The target is a bacterial S23 ribosomal protein, or possibly one domain of it.

Target sequence: MAFDAAMRIFEMSKAFPPEERYSLTDQIRRSSRSVAANVAEAWRKRRYDAAFVQRLSHSEAEAAETQVWLEFAVKCGYLDRDQARELYTTYDHILGKLVHMINNPEPWLLLGPNSTNKSS

Starting minibinder sequence: MPRRLSREELEREARVALRMYEAWGAFDDEEFSELEESIFAAVFAALRDYARERGWTDEELREVFNEVFGPHEEEARRIVEALQ

Structure prediction before any mutation:
């Protein structure tokens, strides 16, 4: 069911009016999906601290952008206030975790095959 | 094309992914959302792809996951199944 949970914003945005299809609906779906994609990409780039941090920063920006679109959806009357608050809070926790990793990247960095400490 | 990973190297990478998962609260039921589960599905898929590139089959990775996860064996099983 983790697969289904990743689509929560997709499912909720199906109820958004058709005139938002190429605006708010497209934007919130893109930004919310980008959060996960950028964390996975950051993991792939762990050999390079700057690349790792840069990808996490992109994920942070997309999470913050998703929060903005949630606020717009509520203000426009497309989304229930309690559901939006729950999602907003979830993204707020994700932002905190991303910021912590951006500020403390060392535990997550890939050392590579040649950088292991050999104790033979 | 990339150099083959040793077993020890693959285990280390899996442990880093597990440490991220744990640090995000995956084993604190009240602190880990379904959205966060989906983020880590992508991270574990990236680990699987990395292992494949470096000479490991999905079945061999499954064995590494089982060993690395230790007290969280059921979670390892769920993750491996989701990567299918």
């Amino acid at each position: 069911m983790a697969f289904d949970a990743a689509m929560r914003i997709f499912e909720m945005s199906k109820a958004f009016p058709p005139e938002e299809r190429y605006s708010l609906t497209d934007q919130i779906r893109r930004s919310s999906r980008s959060v996960a994609a950028n964390v996975a990409e950051a993991w792939r780039k762990r050999r390079y601290d700057a690349a790792f941090v840069q990808r996490l920063s992109h994920s942070e920006a997309e999470a913050a952008e998703t929060q903005v679109w949630l606020e717009f959806a509520v203000k426009c009357g497309y989304l229930d206030r309690d559901q939006a608050r729950e999602l907003y809070t979830t993204y707020d926790h994700i932002l905190g975790k991303l910021v912590h990793m951006i500020n403390n990247p060392e535990p997550w960095l890939l050392l590579g095959p040649n950088s292991t400490n050999k104790s033979s | 094309m990339p150099r083959r990973l040793s077993r020890e190297e693959l285990e280390r990478e899996a442990r880093v992914a597990l440490r991220m998962y744990e640090a995000w609260g995956a084993f604190d039921d009240e602190e880990f959302s379904e959205l966060e589960e989906s983020i880590f599905a992508a991270v574990f898929a990236a680990l699987r792809d990395y292992a494949r590139e470096r000479g490991w089959t999905d079945e061999e990775l499954r064995e590494v996951f089982n060993e690395v996860f230790g007290p969280h064996e059921e979670e390892a099983r769920r993750i491996v199944e989701a990567l299918q």

All structures and binding effects described here were predicted by computation, not measured.

Following R3K, E37D and I39T, the complex was predicted to be far less stable than with the starting design, and no reliable pose emerged. Binder R3 had made no steady contact and E37 had only grazed target A2, but I39, on the second helix, had packed against target A36, V39 and I94. A smaller, polar threonine in that hydrophobic patch was the likeliest cause, although the substitutions were not tested separately.

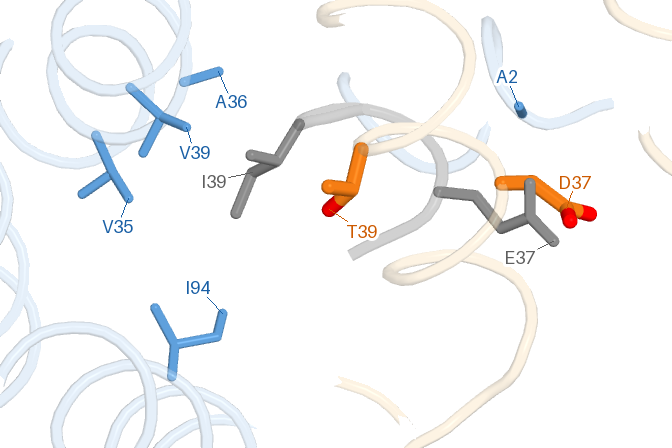
I39T and E37D overlaid on the earlier pose near target A2, A36, V39 and I94, with old side chains gray, new ones orange and target residues blue. Dashes in these pictures mark polar contacts in a single prediction; the discussion ignores those that don't recur across predictions.

Carrying L35E, the variant was probably a far weaker binder than the current lead, still the starting design. The leucine had rested on target T90, Y91 and I94, and the variant could not be placed with confidence. Exchanging that nonpolar contact for a charge may have cost more than the rest of this particular sequence could make up.

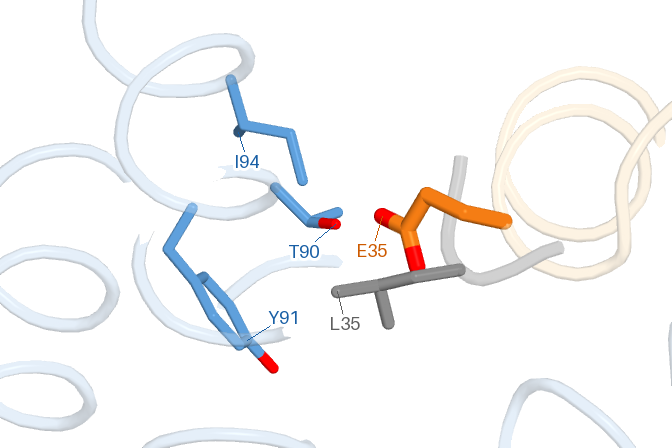
L35E overlaid on the earlier pose beside target T90, Y91 and I94.

With R12V, R19Q and Y50R in place, the binder was predicted to underperform the current lead, and its position became uncertain. Binder R12 had lacked a steady partner, R19 had brushed target W108, and Y50 had lain lightly against target W43, R44, R47 and L110. An arginine at 50 could have been repelled by the two target arginines, but its share of the loss was unknown.

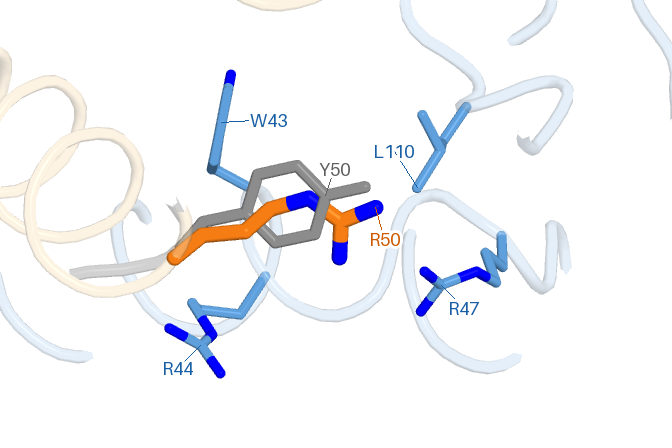
Y50R overlaid on the earlier pose among target W43, R44, R47 and L110.

Following R12E, L35D and R54Y, the modelled complex was much less stable and had no well-defined arrangement. R54Y removed a positive charge near target R47, in principle a relief, and binder R12 had no lasting contact to lose. Suspicion fell on L35D, which put a short, charged side chain where leucine had covered target T90, Y91 and I94.

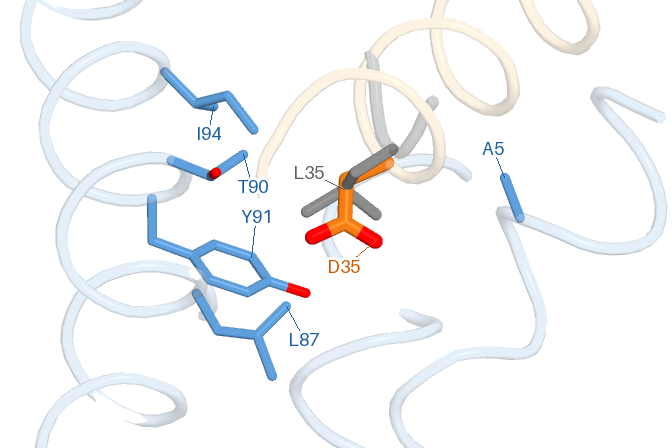
L35D overlaid on the earlier pose near target T90, Y91 and I94.

Carrying E37H, V43Y and Y50F, the variant was expected to bind far more weakly than the current lead. Binder E37 and Y50 had touched the target only lightly, whereas V43 had sat against target V39 and W43. Tyrosine may have been too large for that space, though without a dependable pose or a single substitution this remained a guess.

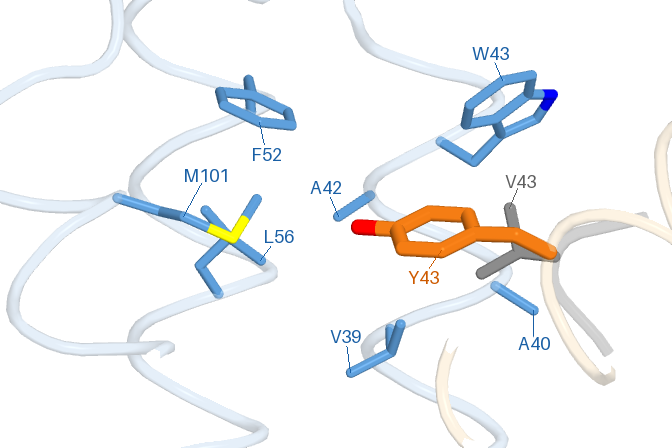
V43Y with target V39, A40, W43 and M101.

With A42Q in place, the binder fell behind the current lead in the prediction. The alanine had just reached target A36 and A40, and the variant did not settle convincingly. Those two small, nonpolar side chains offer glutamine no hydrogen-bond partner and perhaps little room.

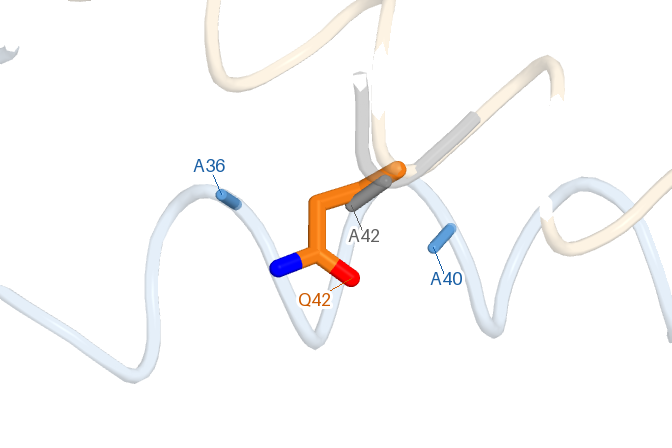
A42Q opposite target A36 and A40.

Following E13I, Y50I and E53K, the computed stability of the complex dropped sharply, leaving no trustworthy pose. Binder E13, on the first helix, had packed on target W43 and L110 and formed a salt bridge with target R46, while E53 had paired with target R44. Both acids were now gone, one replaced by a positive charge, so this arginine-rich region probably lost its complement. Removing the lightly engaged ring of binder Y50 may also have mattered.

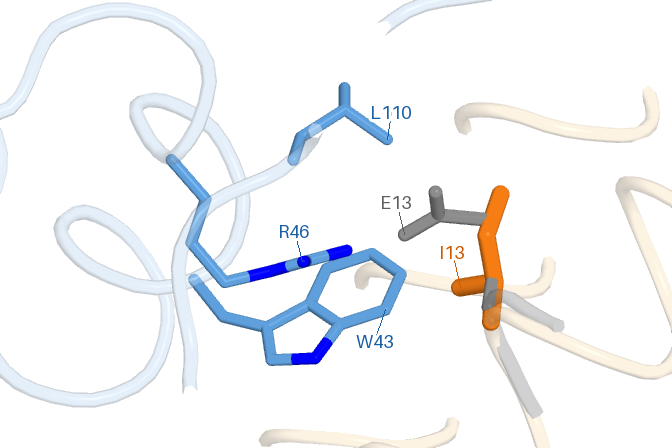
E13I overlaid on the earlier pose near target W43, R46 and L110.

Carrying A46L, the variant was probably a much weaker binder than the current lead. The alanine had packed against target R44, and with leucine the binding geometry was unresolved. An alanine in contact often marks a close approach between helices, which a larger side chain could have pushed apart.

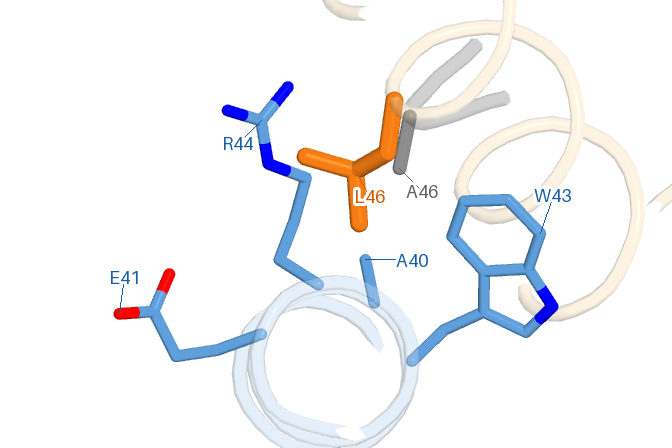
A46L overlaid on the earlier pose beside target A40, W43 and R44.

With M20F in place, the binder was predicted to do worse than the current lead and lacked a credible pose. The methionine had nestled among target W43, M101 and W108. Phenylalanine is also hydrophobic, but its rigid ring may not have followed a contour that flexible methionine could.

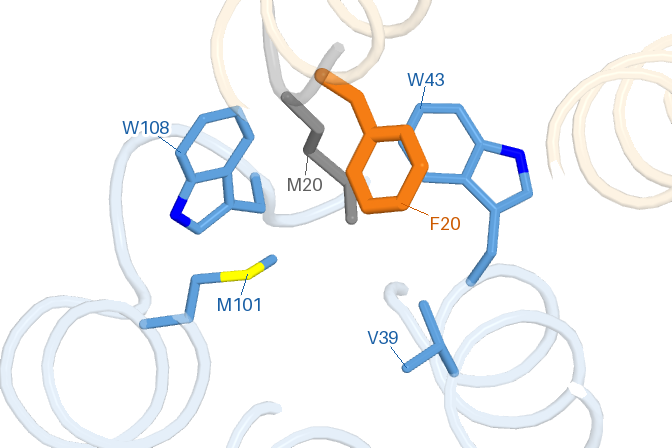
M20F among target V39, W43, M101 and W108.

Following S38F, the complex was predicted to be more stable, and this variant became the current lead. The serine had scarcely reached target A6 and A36, whereas phenylalanine packed on both and on target D4, apparently filling unused space. Along the same helix, binder I39 gained target V35, binder V43 gained target A40, and binder Y50 took up packing on target R44 as binder A46 lost it.

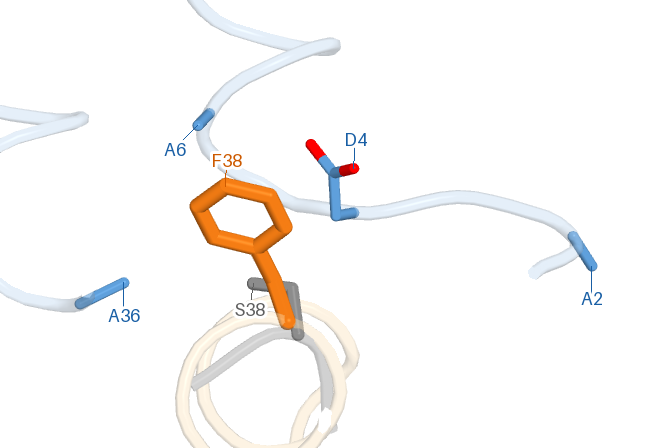
S38F with target A2, D4, A6 and A36.

Carrying A17I, the variant was expected to bind far more weakly than the current lead. The alanine had packed on target W43, and no clear pose remained after the substitution. The branched isoleucine may have been hard to accommodate there with the surrounding binder residues as they stood.

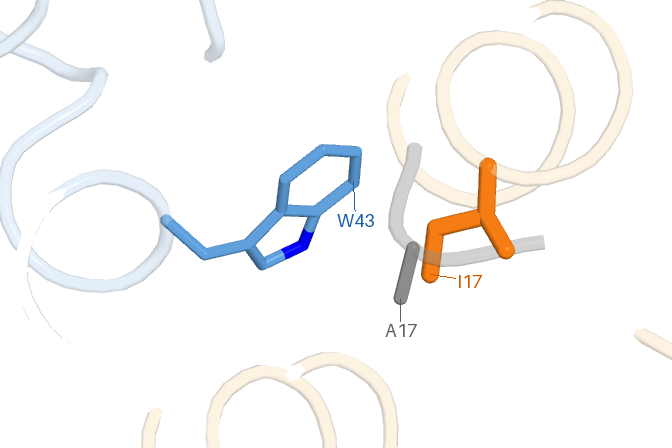
A17I next to target W43.

With L35E, A42G and E53K in place, the binder fell far short of the current lead in the prediction and could not be positioned reliably. Binder L35 had packed on target A5, T90, Y91 and I94, binder A42 on target A36, and binder E53 had bridged to target R44. Any of the three could have contributed: glutamate is less hydrophobic, glycine loosens helices, and lysine tends to repel arginine.

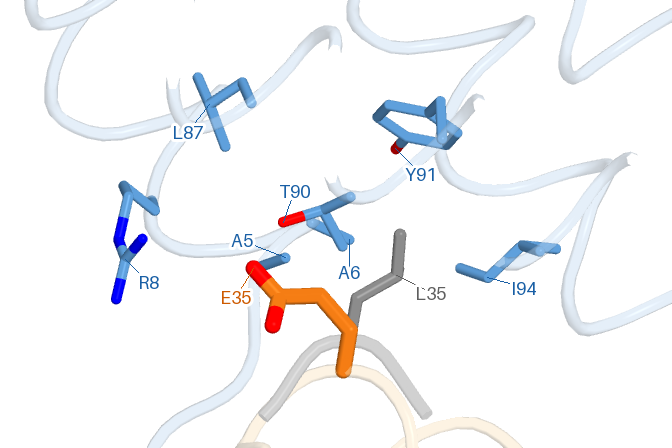
L35E overlaid on the earlier pose near target A5, T90, Y91 and I94.

Following R12Y, E34R and Y50H, the modelled complex was far less stable, with an uncertain geometry. In the current lead, binder R12 had packed on target L110, E34 on target F3, and Y50 on target R44. All three contacts were altered at once, and they did not reveal which change was responsible.

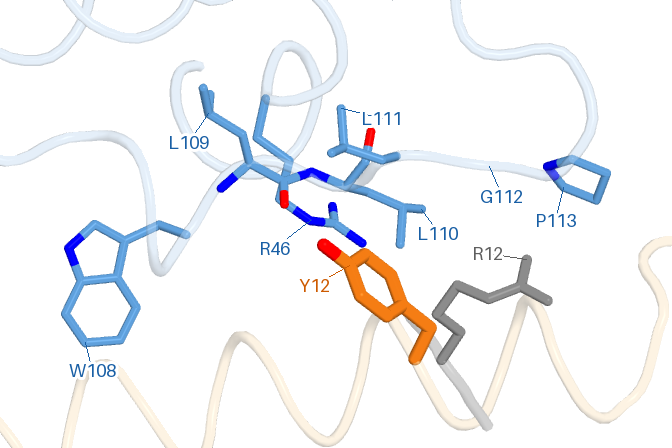
R12Y overlaid on the earlier pose near target R46, W108 and L110.

Carrying A42W, the variant was probably a weaker binder than the current lead. Tryptophan kept the alanine's contact with target A36 and added target A37, while binder Y50 gained a hydrogen bond to target R47. These gains did not explain the loss, though together with A42Q the result suggested that position 42 suited a small side chain.

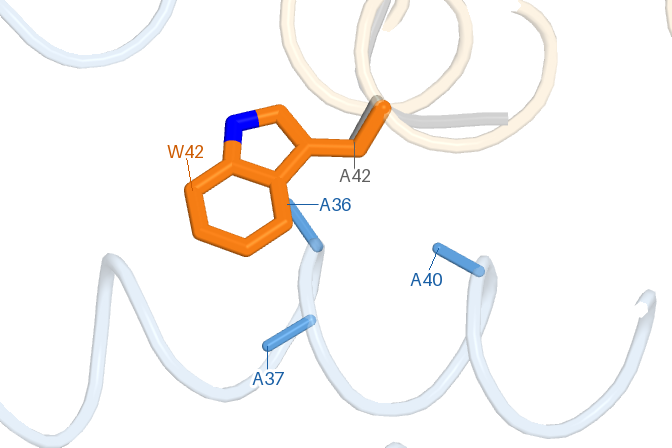
A42W opposite target A36, A37 and A40.

With V43I, L47Q and Y50W in place, the binder was predicted to underperform the current lead by a wide margin, and its placement was doubtful. Binder V43 had fitted against target V39, A40 and W43, binder L47 against target W43, and binder Y50 against target R44. Enlarging two of these and making the leucine polar plausibly spoiled the fit around the target tryptophan, but no one substitution could be blamed.

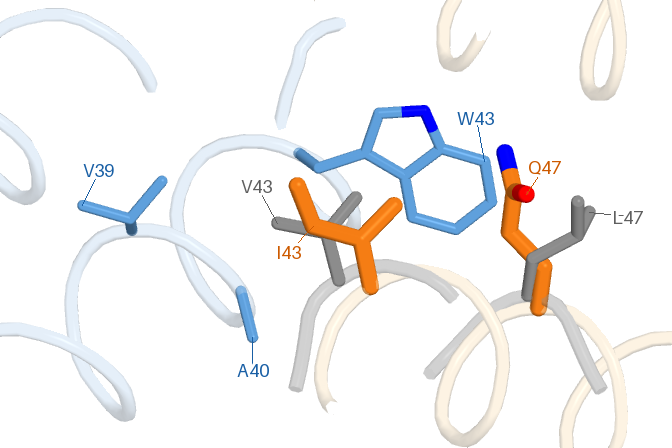
V43I and L47Q overlaid on the earlier pose near target V39, A40 and W43.

Following E13D, G25E and L35E, the complex was predicted to be far more stable, and all three were carried forward into the current lead. Binder D13 kept the glutamate's salt bridges to target R46 and R47, packed on that R46, and replaced packing on target W43 with a backbone hydrogen bond. Neither glycine nor glutamate at 25 held a steady contact, although replacing glycine may have firmed up the first helix. Binder E35 still lay on target T90 and Y91 but lost target A5 and I94. Elsewhere, binder V16 gained target L110, and binder F27 gained target G96 and K97. No substitution could take sole credit, but L35E, so costly alone in the starting design, was evidently acceptable in this setting.

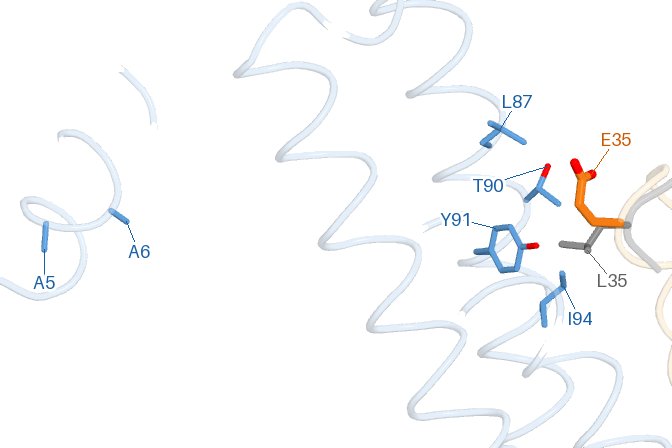
L35E with target A5, T90, Y91 and I94.

Carrying F32E, A42I and L47Y, the variant was probably a far weaker binder than the current lead, and it found no convincing pose. Binder F32, in a loop, had only skimmed target K97, while binder A42 and L47 had packed on target A36 and W43 respectively. Added bulk at those two helical positions could have crowded the interface, consistent with the earlier enlargements at 42, though the loop change could not be excluded.

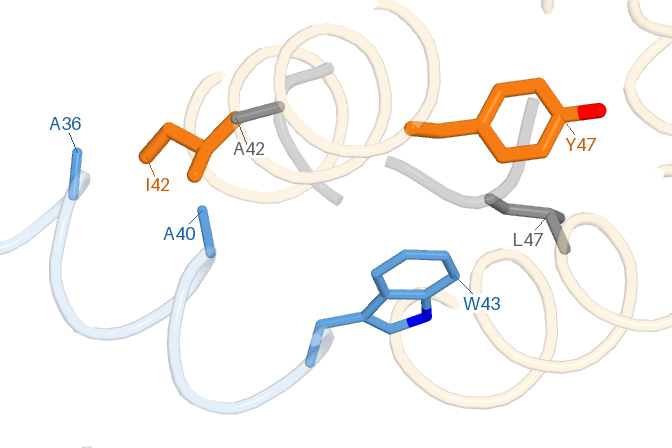
A42I and L47Y near target A36, A40 and W43.

With R7K, A14I and A17I in place, the binder was predicted to outperform the current lead and replaced it. Binder positions 7 and 14 had no steady target contact before or after, and I17 packed on target W43 as the alanine had. Binder M20 lost its contact with that tryptophan, while binder D28 gained a salt bridge to target K97 and binder Y50 a hydrogen bond to target R46. Because A17I alone had fared so poorly, the accompanying or intervening substitutions may have let the first helix accommodate it. Which of the three brought the gain was not established.

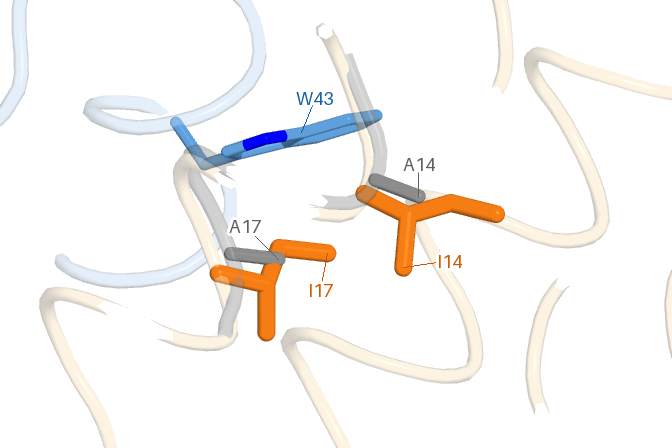
A17I and A14I, shown with target W43.

This variant was the best overall, with a confidently modelled interface and far stronger predicted binding than the starting design. It retained R7K, E13D, A14I, A17I, G25E, L35E and S38F.

Final sequence: MPRRLSKEELERDIRVILRMYEAWEAFDDEEFSEEEEFIFAAVFAALRDYARERGWTDEELREVFNEVFGPHEEEARRIVEALQ

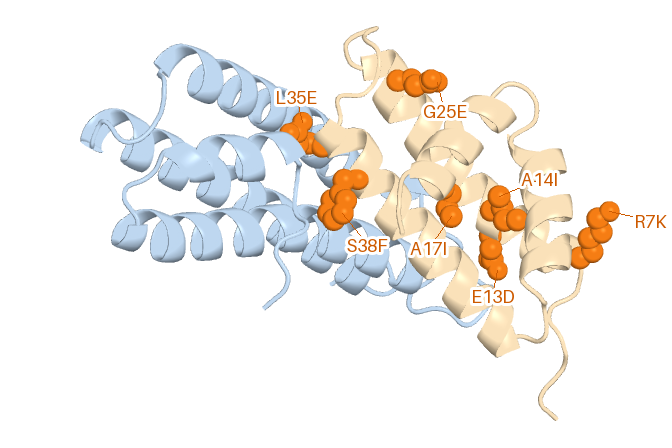
The final complex, with the target pale blue, the binder pale orange and side chains that differ from the start as orange spheres.

The predictions favored a closely fitted hydrophobic center spanning both helices. Binder V16, I17, V43, A46, L47 and Y50 surrounded target W43, flexible M20 lay on target M101 and W108, and I39 covered target V35, A36, V39 and I94. Binder W24, never varied, packed on target I94, K97, L98 and M101, with F27 nearby. An aromatic ring at binder position 38, finally resting on target R33 and A36, was the only improvement traced to a single substitution.

Around that center, the models favored acids facing the target's positive charges: binder D13 with target R46 and R47, binder E53 with target R44, and binder D28 and E36 with target K97. They disfavored enlarging binder A42 or A46 and placing a rigid ring at 20. Variants that made binder I39 or L47 polar, enlarged V43, replaced Y50, or removed the acid at 13 or 53 also lost ground, though always alongside other changes. Binder positions 17 and 35 depended on context: isoleucine and glutamate, respectively, were each unfavorable alone, yet both belonged to the design predicted to bind best.